Mutating a minibinder against a DUF1844 protein

The target is a DUF1844 domain-containing protein from Desulfovibrionales.

Target sequence: MSEDGQDDLKCVCSDLPQLDFGTFVLSMSSSALVHLGDVPEPESGRIVKNIPAAKQTIDILCMLESKTRGNLTDQESRLLRDMLFELRMKYVQHTD

Starting design: MSIAERARRFYRASVRRIRRTRRSGRLTSRDISVFLRELVVLERFSYEAGREAARNPSPRHRREVRIVARLKNDFIDEMLKLFA

The two are predicted to dock like this:
């Protein structure tokens, strides 16, 4: 039995690329940009505007900002803030 | 030219832009938009490499998937440094 603290298996995903908050935020932001029709969709290579999906993605990031308040590093906080500002601006541009 | 080689060439040009922006000490909304678009391009290279490996399984094509994935992750790391 090897759970005495020397062999902690808390993160059993260690053989996968480590996902951190910053990487997650950037991946969600790129997905929102694709849904806004700002860049071609990676799979098809075509502009596929899906405004409801873009809004959902931005809303998820907004919810995460609220839920993580007081628990982010300064770097993570600046990243999330700046991504949300950019995505909100683009959302307005693509919905007027 | 292989998918991995095209991705590496794009990566080098894109990272040069990120590093220049970081050295300037100024990150604009326009810069962020450009870098997000460049991230999507690397995501497309990953899709292309994965599609080729699925269509024609081989050690070479699996290696290209890994190379492109590493380039995308390295680019993400460079983007994150802009917010350090």

The 84-residue binder meets the target through its second and third helices. The second runs from the target's Glu86 and Lys90, across Ser30, to a loop spanning Asp38 to Glu43. The third lies against the target's Thr23, Leu26 and Arg78.

All structures and effects here come from computer predictions, not measurements. Each variant is compared with the reference, the best design so far. Mutated residues are the binder's, and the partners they touch are the target's.

The first variant combines Arg37Lys, Glu43Arg and Tyr47Ala. Arg37 forms a salt bridge with Asp38, the binder's Glu43 hydrogen-bonds to Ser30, and Tyr47 rests on the target's Glu43. Predicted affinity is essentially unchanged, and the reference stays. Lys37 loses the bridge, while Arg43 bonds to Ser30 and Ser31, so loss and gain may cancel.

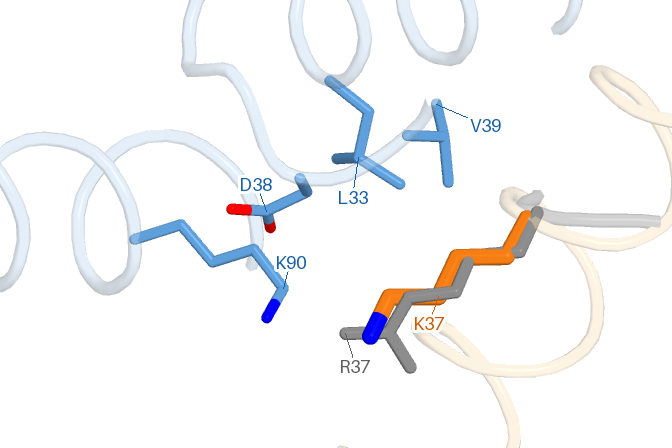
Arg37Lys near the target's Asp38, Val39 and Lys90, with the old side chain gray, the new orange and target residues blue. These views use one predicted model apiece and draw its polar contacts as dashes; the description keeps to bonds found in a majority of the models.

Next come Phe83Leu and Ala84Asp. Phe83 lies against Arg78, Leu79, Asp82 and Met83, while Ala84 only grazes the target. This variant scores far below the reference, and the model cannot place it reliably. Leucine may cover the patch less well, or the added negative charge may be unwelcome.

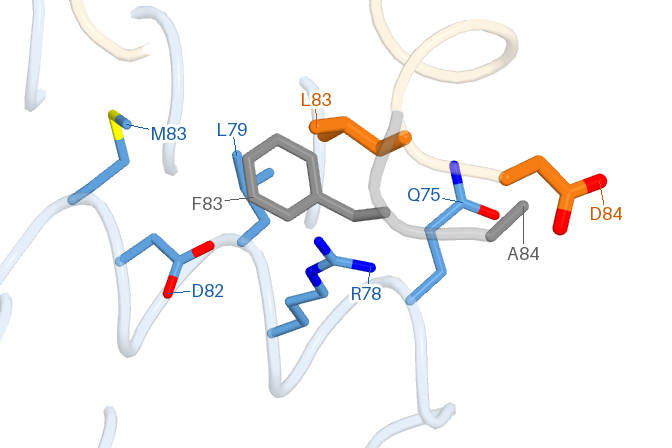
Phe83Leu and Ala84Asp beside the target's Arg78, Leu79, Asp82 and Met83.

Tyr47Asn and Phe83Thr replace the rings touching the target's Glu43 and the patch around Leu79. By the model, binding becomes much less likely, with no trustworthy pose. Losing aromatic surface at position 83 is a plausible cause, though Asn47 may contribute.

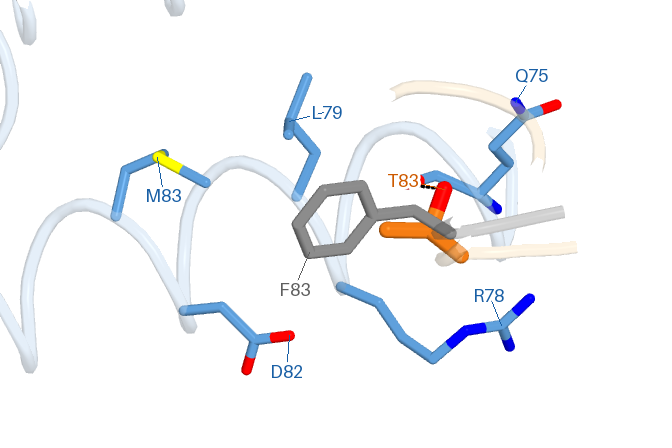
Phe83Thr near the target's Arg78, Leu79 and Asp82.

Leu36Asn and Leu39Tyr are tried with Ala84Asp, at the binder's tip. Leu36 touches Ser29 and Met83, and Leu39 touches Leu26 and Ser30. Predicted affinity falls steeply, and the docking is uncertain. Polar asparagine and bulky tyrosine may both fit this central surface poorly.

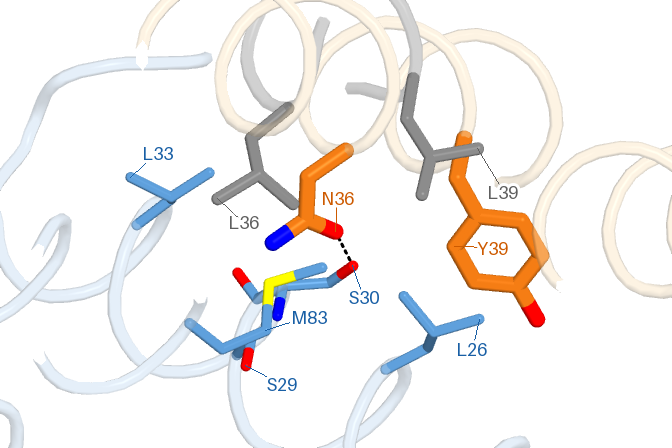
Leu36Asn and Leu39Tyr facing the target's Leu26, Ser29, Ser30 and Met83.

Glu43Ser and Tyr47Thr shorten the side chains that meet the target's Ser30 and Glu43, respectively. The result is a much poorer predicted binder. Thr47 keeps its contact, but Ser43 merely brushes Pro42, apparently too short to bond to Ser30.

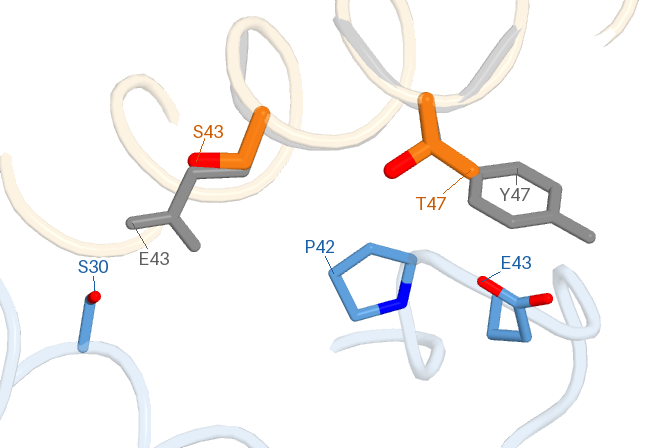
Tyr47Thr and Glu43Ser by the target's Ser30, Pro42 and Glu43.

Another variant joins Ile32Arg, Glu43Arg and Asn73Gln. Ile32 sits against Met83 and Glu86, the binder's Glu43 bonds to Ser30, and Asn73 has no steady partner. It scores above the reference and replaces it, with all three mutations carried forward. Arg32 forms salt bridges with Asp82 and Glu86, Arg43 bonds to Ser30 and Ser31, and Gln73 reaches Thr23. Longer polar side chains seem to find additional partners, though none can be credited alone.

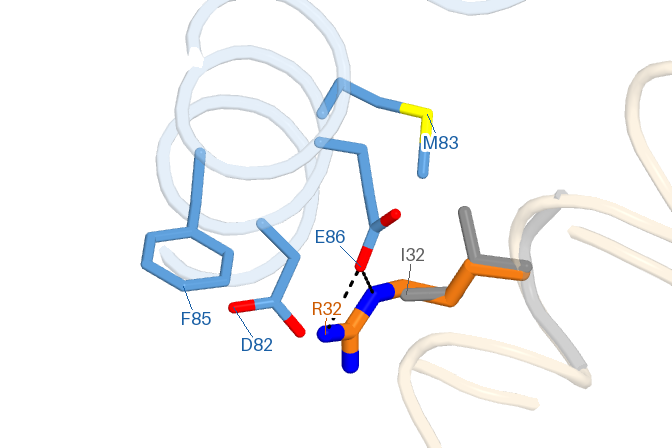
Ile32Arg beside the target's Asp82, Met83 and Glu86.

Ser33Thr is paired with Tyr47Ala. Ser33 hydrogen-bonds to Glu86 and Lys90, and Tyr47 leans on the target's Glu43. The pair is predicted to boost binding, giving a new reference. Thr33 trades its hydrogen bonds for packing against Lys90. Ala47 only skims the loop, perhaps making room for the binder's Arg51, which now bonds to the backbone of the target's Glu43. That bond also appeared in earlier variants that brought no gain, so it cannot be the whole explanation.

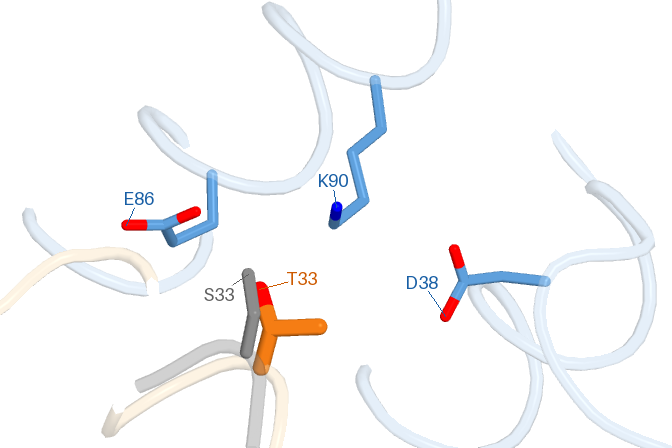
Ser33Thr near the target's Asp38, Glu86 and Lys90.

Arg51Val and Gln73His follow. Arg51 holds the target's Glu43 by a salt bridge and the backbone bond, while Gln73 bonds to Thr23. Predicted affinity drops sharply. Neither replacement keeps a steady contact, which suggests that at least one of these polar links matters.

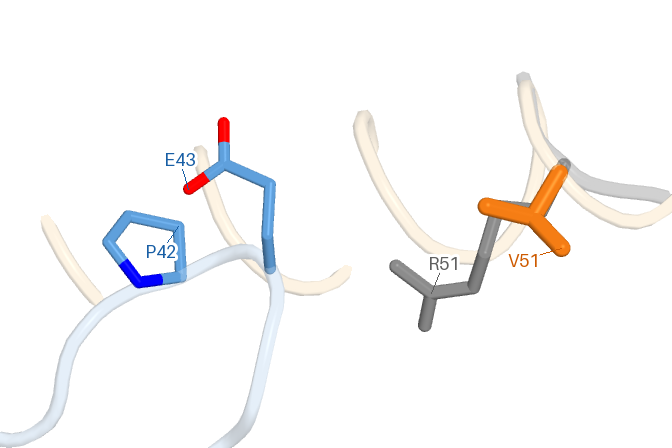
Arg51Val opposite the target's Pro42 and Glu43.

Arg37Trp, Arg44Glu and Gln73Ala alter the residues meeting Asp38, Pro42 and Thr23, respectively. The variant scores far below the reference. Trp37 lies against Val39 and Pro40 without the salt bridge, Glu44 still touches Pro42, and Ala73 loses Thr23. Removing positive charge beside an acidic loop probably adds to the cost.

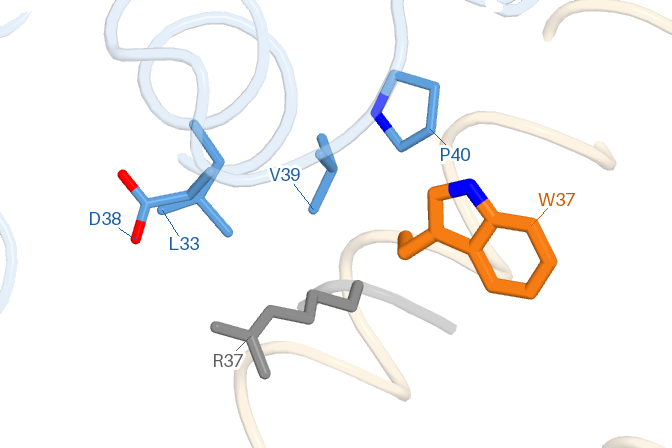
Arg37Trp beside the target's Asp38, Val39 and Pro40.

Arg44Pro comes with Phe83Leu. Arg44 rests on Pro42, and Phe83 on Leu79 and Asp82. The model finds binding far less likely and settles on no dependable arrangement. Proline may disrupt the second helix, and the ring at position 83 is again absent.

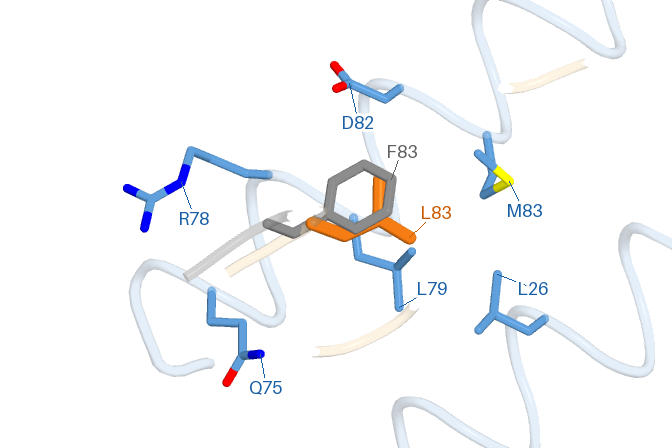
Phe83Leu, overlaid on the reference's pose, near the target's Arg78, Leu79 and Asp82.

Met79Phe and Phe83Tyr both lie on the third helix. Met79 touches Leu26, and Phe83 contacts Leu79 and Asp82 while its backbone bonds to Arg78. Predicted affinity rises, and this becomes the reference. Phe79 stays against Leu26, while Tyr83 adds packing with Arg78 and a hydrogen bond to Asp82. A ring tipped with a hydroxyl plausibly suits this partly greasy, partly charged patch, though Phe79 may share the credit.

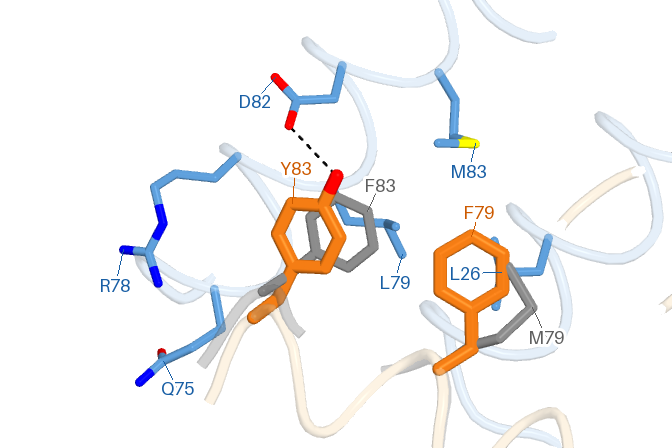
Phe83Tyr and Met79Phe against the target's Leu26, Arg78, Leu79 and Asp82.

Leu39His, Arg43Met and Leu80Val are tested together. Both leucines touch Leu26, and Arg43 bonds to Ser30 and Ser31. The combination is predicted to diminish binding. His39 bonds to Ser30, but it and Val80 both lose Leu26, and Met43 makes neither serine bond. Reduced nonpolar cover and lost hydrogen bonds may each count.

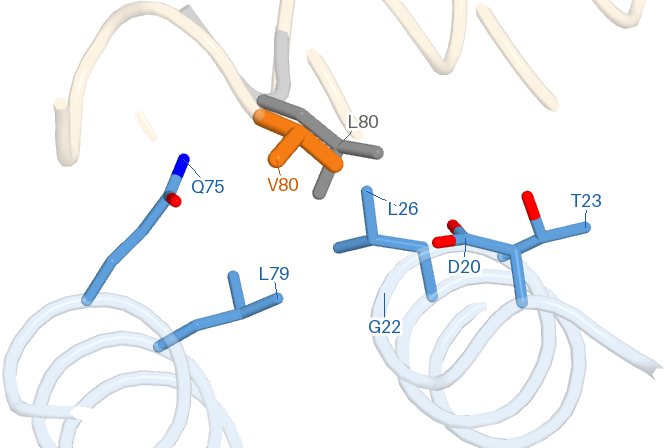
Leu80Val near the target's Gly22, Leu26 and Gln75.

Arg44Glu returns, now with Ile76Leu. Arg44 contacts Pro42, and Ile76 contacts Thr23. This is a poorer predicted binder. Leu76 additionally reaches Leu26, but Glu44 sits close to the target's Glu43, and the binder's Arg51 loses its backbone bond there. Repulsion between like charges is a likely reason.

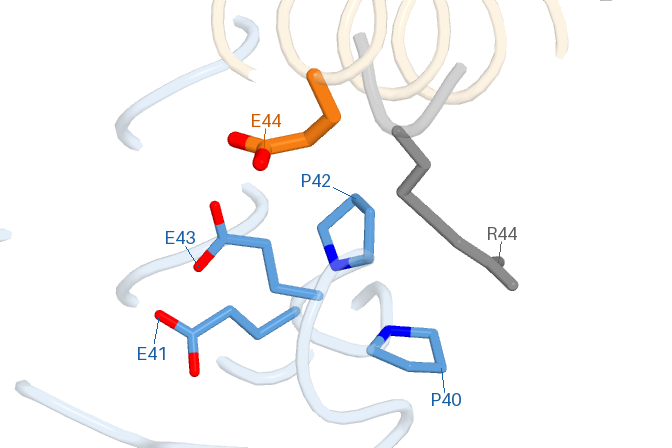
Arg44Glu beside the target's loop from Pro40 to Glu43.

Arg37Lys is combined with Val40Phe and Arg43Gln. Arg37 pairs with Asp38, Val40 nestles among Ser30, Val34, Val39 and Pro42, and Arg43 bonds to Ser30 and Ser31. The variant falls far below the reference in predicted affinity. Lys37 loses the bridge, Phe40 loses Val39 and Pro42, and Gln43 hardly reaches the serines. The ring may be too large for valine's niche.

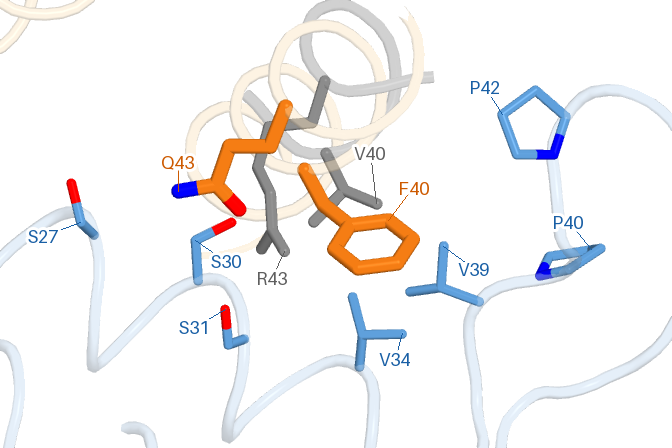
Val40Phe and Arg43Gln near the target's Ser30, Ser31, Val34 and Pro42.

Arg32Phe and Phe79Tyr change the residue bridging Asp82 and Glu86 and the one lying on Leu26. Binding is less likely, by the model. Phe32 spreads onto Leu87 and Lys90, and Tyr79 adds Met83, but Arg32's salt bridges vanish, as does the binder's Arg37 bridge to Asp38. The extra packing apparently cannot replace charge pairing.

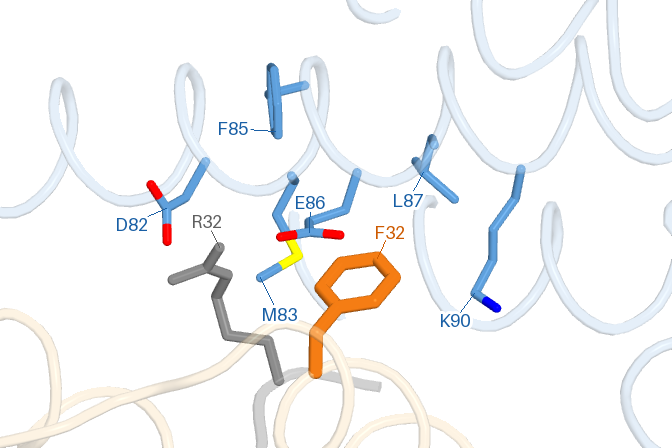
Arg32Phe beside the target's Asp82, Glu86, Leu87 and Lys90.

Thr33Glu accompanies Ile76Asn. Thr33 touches Lys90, and Ile76 touches Thr23. The variant scores below the reference. Glu33 gains a salt bridge with Lys90 but approaches the negative Asp38, while Asn76 puts a polar amide against Thr23 and Leu26. Either mismatch could outweigh the new bridge.

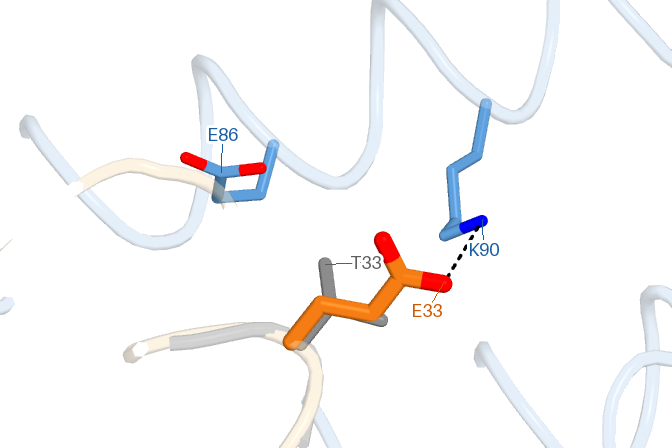
Thr33Glu near the target's Glu86 and Lys90.

The best design carries Ile32Arg, Ser33Thr, Glu43Arg, Tyr47Ala, Asn73Gln, Met79Phe and Phe83Tyr. It scores far above the start, with a confidently modelled interface.

Final design: MSIAERARRFYRASVRRIRRTRRSGRLTSRDRTVFLRELVVLRRFSAEAGREAARNPSPRHRREVRIVARLKQDFIDEFLKLYA

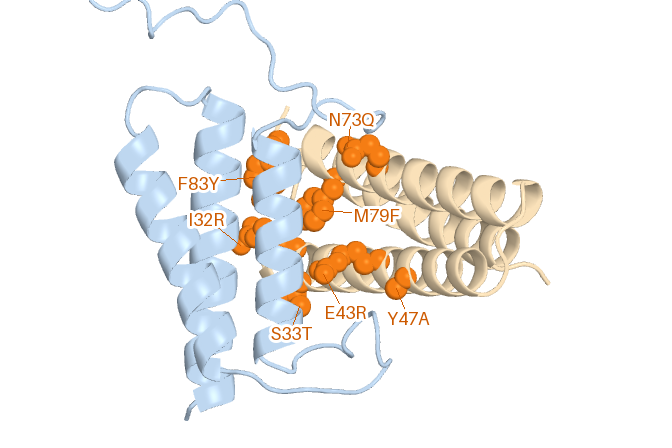
The final complex, with the target pale blue, the binder pale orange and the changed side chains as orange spheres.

Since mutations always came in groups, individual preferences remain inferences. The predictions favor a nonpolar center: the binder's Leu39, Phe79 and Leu80 around the target's Leu26, flanked by Leu36 and Ile76, with compact Val40 beside the loop. At binder position 83 they favor an aromatic ring, particularly a tyrosine that can bond to the target's Asp82.

Around that center, they favor long polar side chains. The binder's Arg32, Arg37 and Arg51 pair with the target's Asp82 and Glu86, Asp38, and Glu43, respectively, while Arg43 reaches Ser30 and Ser31, and Gln73 reaches Thr23. Small residues suffice at binder positions 33 and 47. The predictions argue against negative charge near the target's acidic loop, proline in the second helix, bulk at binder position 40, polar substitutions in the center, and losing either the ring at 83 or the hydrogen bonding at 43.